# Mutations in a minibinder against thymidylate synthase

The target is thymidylate synthase from Flavobacteriaceae.

Target sequence: MEKQYELSTGILECYPLYAVFHFNSDFYDLEEAEELTKIIDSHYRGRKCVVISNREMAKTVNPIVYEKASSKSVMGIAIVSNNEDVKFEAMEEQGLFKGAFSYFKSIDEAADWAETVIGAY

Starting binder sequence: LYRLNRALRTGRALVEDFSEVYEKVKAAPDEYSIGILENAIINLAAWADKIQRLVDENSGEVSDALRAESDSVIARLKDLKGKVEALLAALQ

Structure prediction before any mutation:
Amino acid sequence: MEKQYELSTGILECYPLYAVFHFNSDFYDLEEAEELTKIIDSHYRGRKCVVISNREMAKTVNPIVYEKASSKSVMGIAIVSNNEDVKFEAMEEQGLFKGAFSYFKSIDEAADWAETVIGAY
Amino acid sequence: LYRLNRALRTGRALVEDFSEVYEKVKAAPDEYSIGILENAIINLAAWADKIQRLVDENSGEVSDALRAESDSVIARLKDLKGKVEALLAALQ
Repeated sequence: MEKQYELSTGILECYPLYAVFHFNSDFYDLEEAEELTKIIDSHYRGRKCVVISNREMAKTVNPIVYEKASSKSVMGIAIVSNNEDVKFEAMEEQGLFKGAFSYFKSIDEAADWAETVIGAY
Repeated sequence: LYRLNRALRTGRALVEDFSEVYEKVKAAPDEYSIGILENAIINLAAWADKIQRLVDENSGEVSDALRAESDSVIARLKDLKGKVEALLAALQ
């Protein structure tokens, strides 16, 4: 882990090729997404990364954030949850994000995927 | 070999998830269908290549059974990718 950041909506753990965001709030809209992407762009500074969105609880994320809160560094998004409602919602989010997108039941699987998507071998 | 076994588990999950995506798009295409299918193609291709590389890198340690399972998962990923490519072409 290169660094950890505390945000109003959760904790961001930054690794060389991916960042894990752990939600700790029921609310996440455009303003919060812009805060997250600003921190990611500042940390990675042109390096590419995957954001692993860890949704341990059933949590509604406004899908418009993927369209409006753009990032220079984020080339992929992985949704992590064991909740089928979250998986269903992720399908809607997939259509709005222009990049690699997938769903997993564990952070370890998402991290392996992130390394593959970025071309880490 | 634990990396290969993890990659196989993920590969099977990707086949399942993108098969559902394929069937949903096939049944009811919409304005998002092109991007969704393009994402599936990227995922399926990248993961098939990853499994093949892991098999090749560990070829002296991979049992006949594990080789057969790896080839099967690679074939399923590539077969689904072909289906997705055909559907994508039909929508354009």

All structures and effects on binding described here are computed predictions, untested by experiment.

## Step 1: Asp17Ser

Once Asp17Ser is introduced, the interaction between binder and target is predicted to weaken. Asp17, on the binder's first helix, forms a salt bridge with target Lys87. Serine gives up the charge, which may explain the loss, but the model cannot place it reliably. The starting design remains the running best.

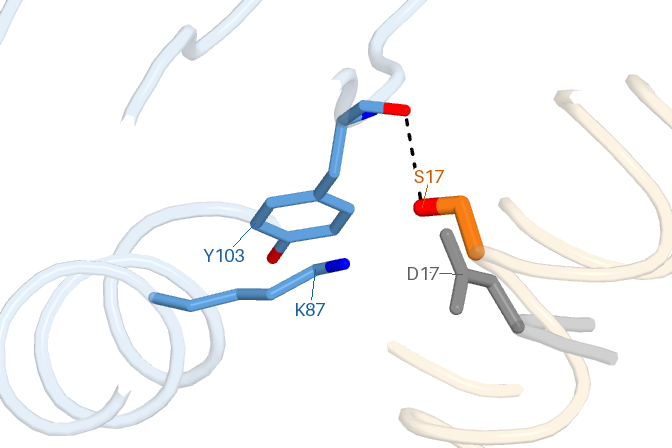
Asp17Ser, with the old side chain in gray, the new one in orange and target Lys87 and Tyr103 in blue. The close-ups each come from a single predicted structure, whose polar contacts are dashed; the text follows the consensus of the predictions, so the two can differ.

## Step 2: Asp17Asn

Once Asp17Asn is made, the binder is expected to grip the target more loosely than the running best does. Asparagine is about the size of aspartate but neutral, again suggesting that the salt bridge to target Lys87 is missed. Its placement is also uncertain, and the mutation is dropped.

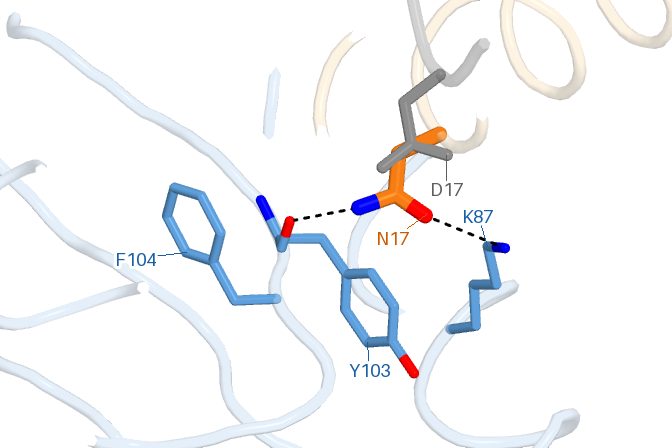
Asp17Asn beside target Lys87, Tyr103 and Phe104.

## Step 3: Asp17Tyr

The Asp17Tyr variant shows greatly improved predicted binding and becomes the running best. Tyrosine also forfeits the salt bridge, but it lies against target Lys87, Met91, Ser102 and Tyr103 and hydrogen-bonds to Gln94. The large ring probably buries enough surface to outweigh the lost charge, as serine and asparagine could not. Elsewhere, binder Arg6 and Arg9 gain salt bridges to target Asp108.

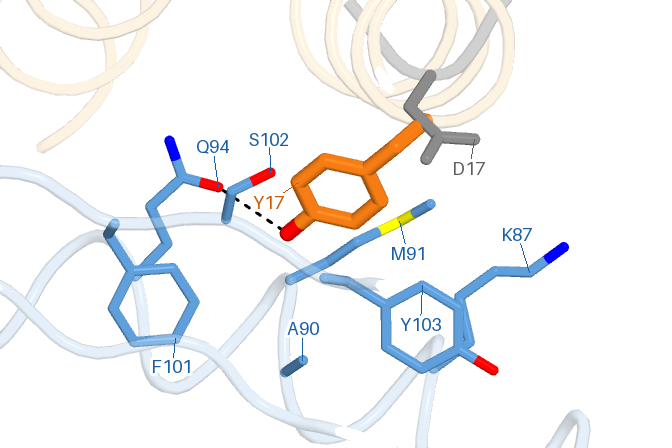
Asp17Tyr among target residues including Lys87, Met91, Gln94, Ser102 and Tyr103.

## Step 4: Trp47Tyr

After Trp47Tyr, the binder shows a predicted gain in affinity over the running best. Trp47, on the second helix, rests on target Asp112, Trp113 and Thr116. Tyrosine still leans on Trp113 and Thr116, and adds hydrogen bonds to Asp112, Thr116 and the backbone of Asp112 and Trp113. A ring bearing a hydroxyl seems to suit this partly polar helix. Binder Thr10 also settles against target Phe104 and Trp113. Tyr47 is carried forward with Tyr17.

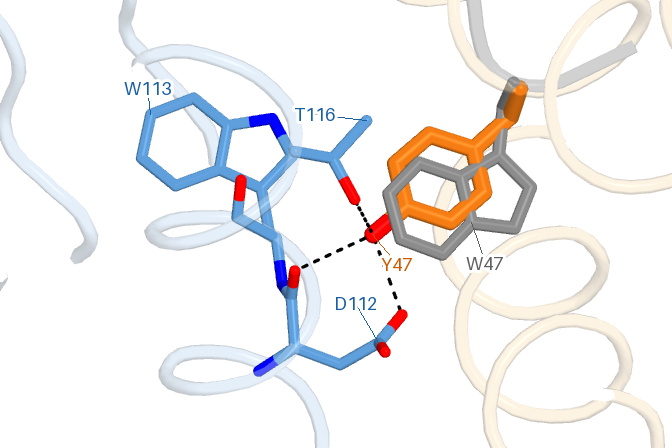
Trp47Tyr with target Asp112, Trp113 and Thr116.

## Step 5: Thr10Ile

With Thr10Ile introduced, the modeled interaction weakens. Thr10, on the first helix, sits against target Phe104, Asp112 and Trp113 and hydrogen-bonds to Asp112. Isoleucine reaches target Glu109 but loses the hydrogen bond and the Trp113 contact, while binder Ala13 and Leu14 lose packing. Both the missing hydroxyl and the added bulk may matter, and threonine stays.

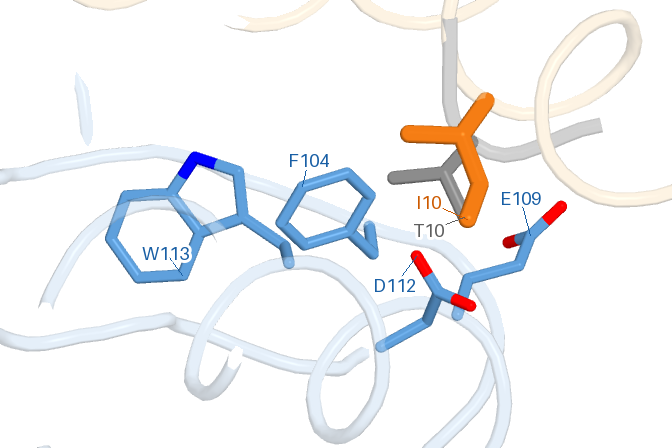
Thr10Ile with target Phe104, Glu109, Asp112 and Trp113.

## Step 6: Lys24Arg

Once Lys24Arg is made, the binder is expected to hold the target about as tightly as the running best does. At this first-helix position, either side chain lies along target Met91 and pairs with Glu92, so the long, positive residues look interchangeable. Lysine is kept.

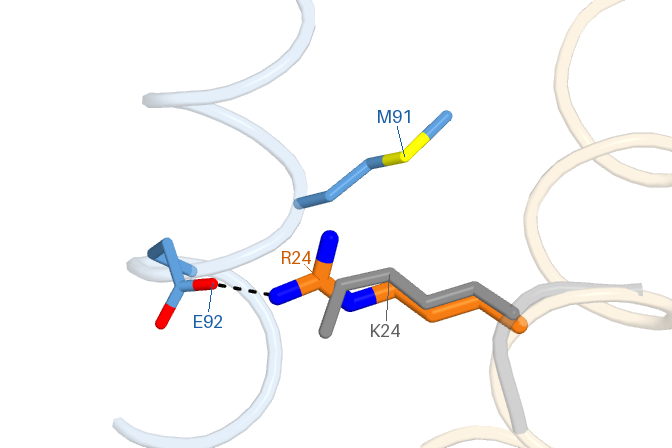
Lys24Arg beside target Met91 and Glu92.

## Step 7: Ile36Thr

The Ile36Thr variant shows essentially unchanged binding in the prediction. Ile36, on the second helix, covers target Gln94 and Gly95, whereas the smaller threonine meets only Gln94. Binder Glu20 also gains contact with target Met91 as binder Val21 loses it. The Gly95 contact appears dispensable, but the mutation is not adopted.

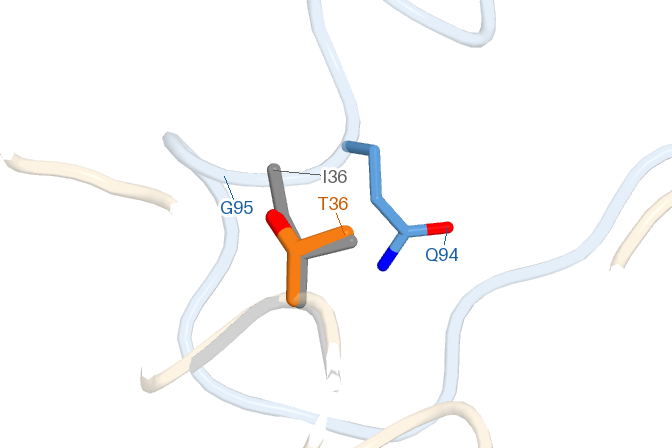
Ile36Thr beside target Gln94 and Gly95.

## Step 8: Arg3Asp

After Arg3Asp, computed affinity is on a par with the running best. Neither residue makes a lasting target contact from this spot early in the first helix, which probably explains why reversing the charge matters so little. Arg3 stays.

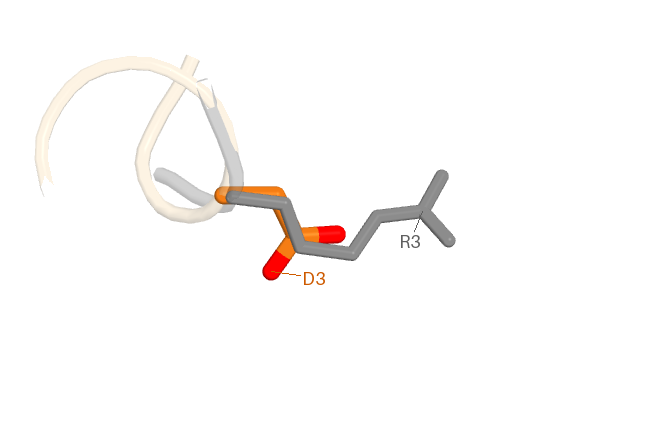
Arg3Asp, with no target residue near enough to draw.

## Step 9: Glu20Asp

Once Glu20Asp is introduced, the predicted interaction persists much as before. Glu20, on the first helix, lies against target Lys87 and forms a salt bridge with it. The shorter aspartate does the same and also meets target Met91, which binder Val21 lets go. Either acid seems to serve, and glutamate is retained.

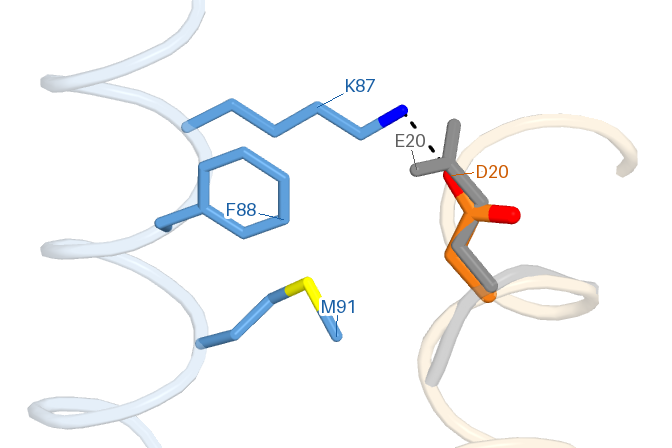
Glu20Asp with target Lys87, Phe88 and Met91.

## Step 10: Ala13His

With Ala13His made, the binder is predicted to grip more loosely than the running best. Ala13, on the first helix, tucks against target Phe104. Histidine keeps that contact, reaches target Tyr103 and hydrogen-bonds to its backbone, but binder Thr10 loses its packing against target Phe104, Asp112 and Trp113. The larger residue may gain its contacts at its neighbor's expense, and it is set aside.

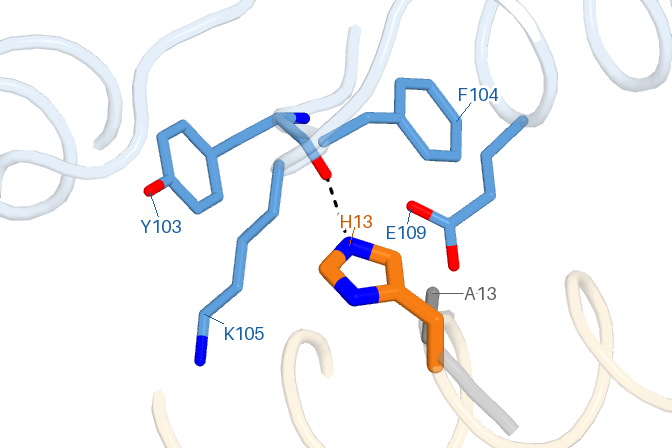
Ala13His with target Tyr103, Phe104, Lys105 and Glu109.

## Step 11: Arg6Ala

The Arg6Ala variant is modeled to bind about as well as the running best. Arg6, on the first helix, forms salt bridges with target Asp108, Asp112 and Glu115. Alanine only grazes Asp112, and binder Arg9 loses its bridge too. The contacts do not explain this tolerance, though exposed ion pairs often contribute little because water competes for them. Arg6 is kept.

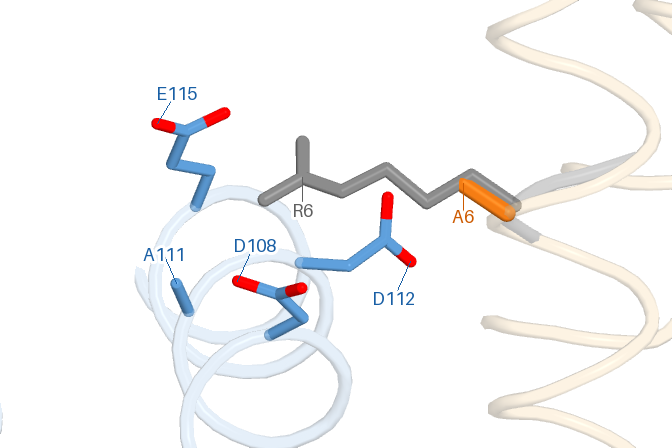
Arg6Ala with target Asp108, Ala111, Asp112 and Glu115.

## Step 12: Thr10Trp

After Thr10Trp, the binder shows a large predicted loss in affinity relative to the running best. Tryptophan lies against target Glu109 and Asp112, giving up threonine's hydrogen bond and its contacts with target Phe104 and Trp113. Binder Arg6 also parts from target Asp112 and Glu115. As with isoleucine, the site seems to prefer something small and polar, so Thr10 remains.

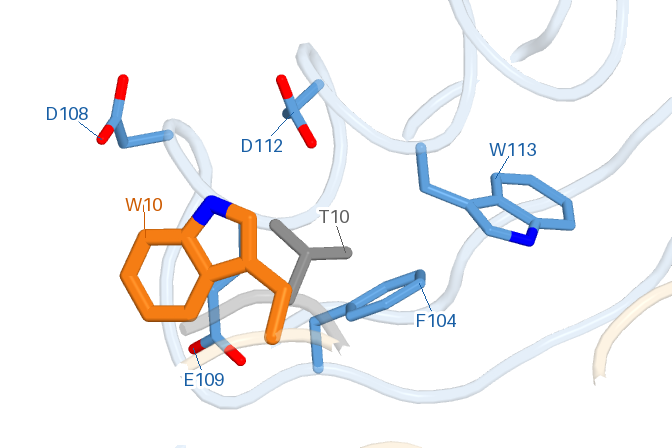
Thr10Trp among target Phe104, Asp108, Glu109, Asp112 and Trp113.

## Step 13: Ala46Gly

Introducing Ala46Gly leaves the computed interaction about the same. Ala46, on the second helix, only brushes target Thr116, and glycine makes no persistent contact. The methyl group apparently adds little, but removing it brings no benefit and alanine stays.

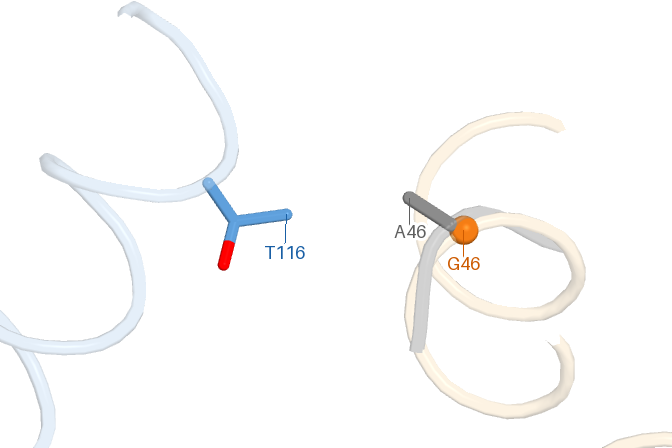
Ala46Gly beside target Thr116.

## Step 14: Lys50Tyr

Once Lys50Tyr is made, the binder is expected to grip far more loosely than the running best does. Lys50, on the second helix, forms a salt bridge with target Asp112 and a hydrogen bond with Thr116. Tyrosine retains only the packing against Thr116, and binder Arg6 and Arg9 lose salt bridges as well. A flexible, positive side chain probably fits this acidic helix better than a rigid, neutral ring. Lysine is retained.

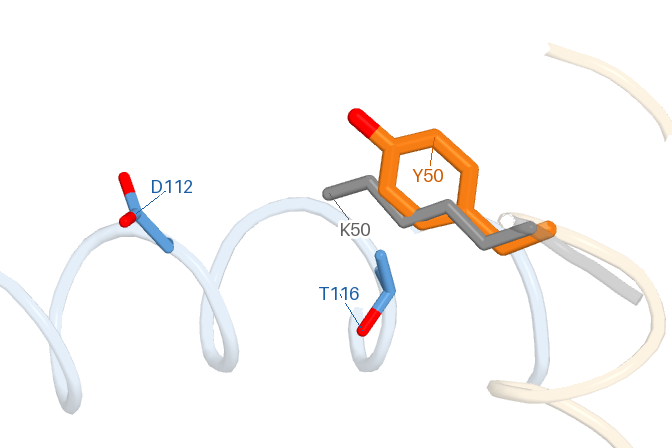
Lys50Tyr with target Asp112 and Thr116.

## Step 15: Glu20Trp

The Glu20Trp variant shows little change in predicted binding. Tryptophan spreads over target Lys87, Phe88 and Met91, but the salt bridge to Lys87 goes, as does the one between binder Lys24 and target Glu92. Binder Tyr17 also loses touch with Met91. Gains and losses plausibly cancel, and the mutation is left out.

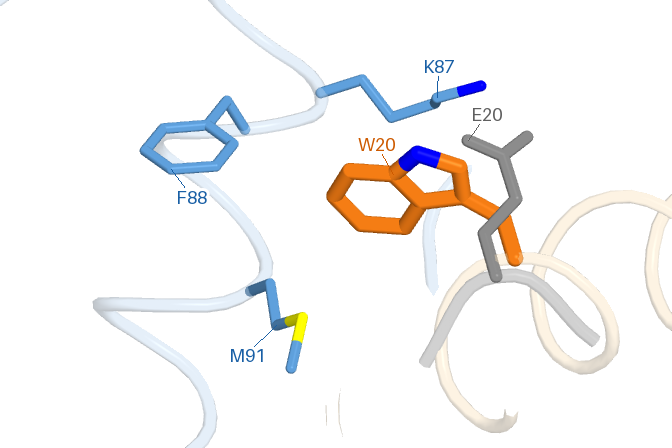
Glu20Trp with target Lys87, Phe88 and Met91.

## Step 16: Arg9Asn

After Arg9Asn, predicted affinity roughly matches that of the running best. Arg9, on the first helix, pairs with target Asp108, while the shorter, neutral asparagine just skims target Glu109. Like those of binder Arg6, this salt bridge seems expendable. Arginine stays.

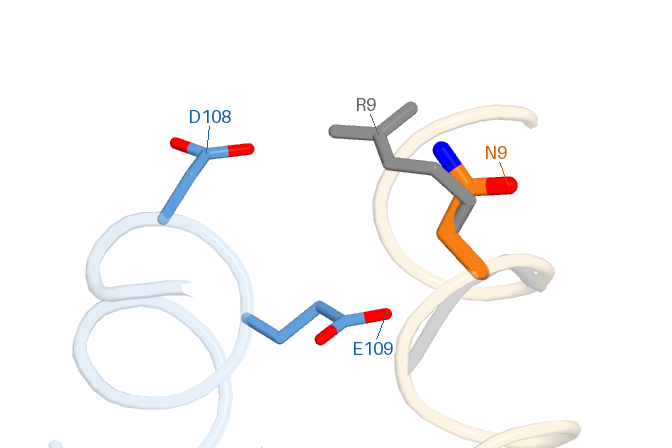
Arg9Asn beside target Asp108 and Glu109.

## Step 17: Asn39Val

Once Asn39Val is introduced, the modeled interaction holds about level. Asn39, on the second helix, rests on Phe101 in a target strand and hydrogen-bonds to its backbone. Valine makes only glancing contacts with target Gln94, Gly99, Phe101 and Tyr121. The contacts leave it unclear why this costs so little, and asparagine is kept.

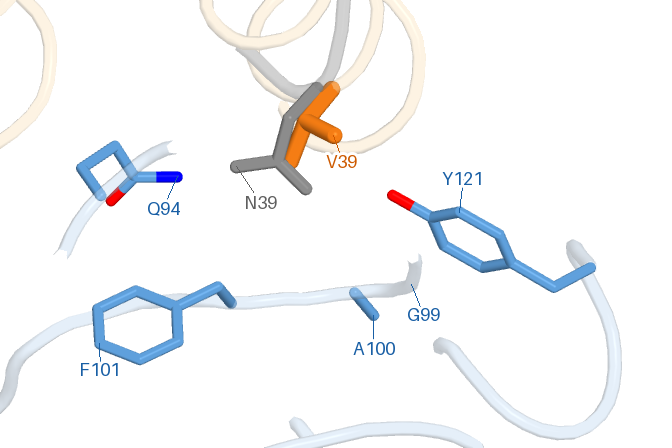
Asn39Val among target Gln94, Gly99, Ala100, Phe101 and Tyr121.

## Step 18: Lys24Tyr

With Lys24Tyr made, the binder is expected to grip about as tightly as the running best. Tyrosine keeps the contact with target Met91 but loses the salt bridge to Glu92. Taken with the arginine variant, this suggests that positive charge is optional here. Lys24 remains.

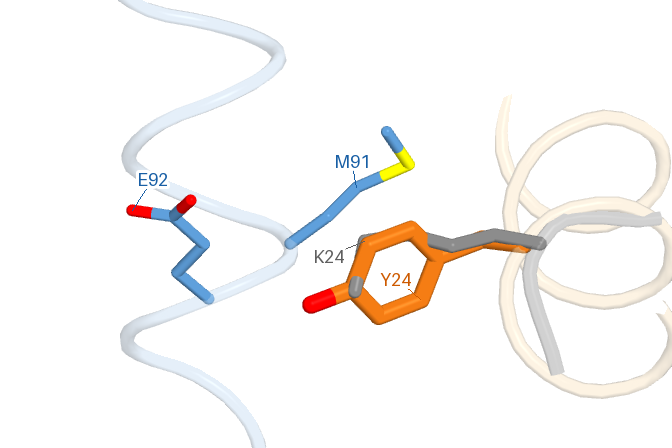
Lys24Tyr beside target Met91 and Glu92.

## Step 19: Arg3Gly

The Arg3Gly variant shows practically unchanged predicted binding. Like arginine and aspartate, glycine finds no stable partner on the target, consistent with a position outside the interface. It is not carried forward.

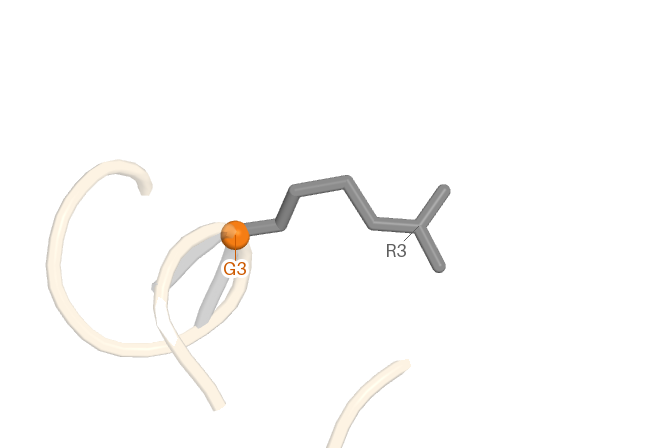
Arg3Gly, with no target residue close enough to show.

## The best design

The best design overall carries Asp17Tyr and Trp47Tyr. It is predicted to bind far better than the start, and its interface is modeled with confidence.

Final binder sequence: LYRLNRALRTGRALVEYFSEVYEKVKAAPDEYSIGILENAIINLAAYADKIQRLVDENSGEVSDALRAESDSVIARLKDLKGKVEALLAALQ

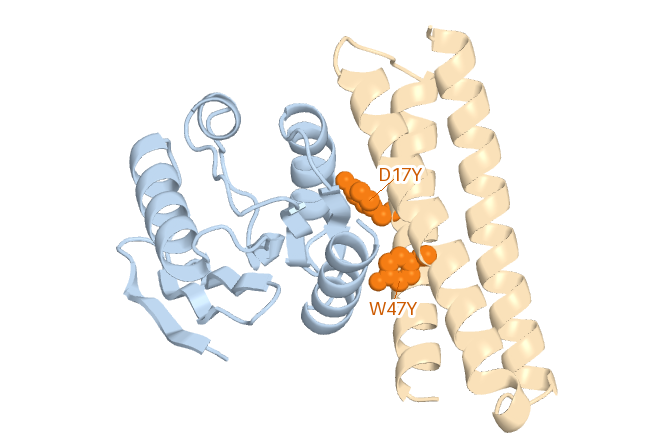
The final complex, with the target in pale blue, the binder in pale orange and the mutated side chains, Tyr17 and Tyr47, as orange spheres.

## What this target wants from a binder

The predictions favor a tyrosine on each contacting helix, combining packing with hydrogen bonding. Binder Tyr17 spans the target's helical Lys87, Met91 and Gln94 and the strand at Ser102 and Tyr103. Binder Tyr47 engages target Asp112, Trp113 and Thr116, with a flexible, positive Lys50 alongside. Facing target Phe104, they favor small residues: a hydrogen-bonding threonine at binder position 10 and alanine at 13.

Binder positions 3, 6, 9, 20, 24, 36, 39 and 46 tolerate the individual mutations tried, even some that remove salt bridges. The changes to avoid, on these predictions, are extra bulk at 10 or 13, tyrosine in place of Lys50, and small neutral residues at 17.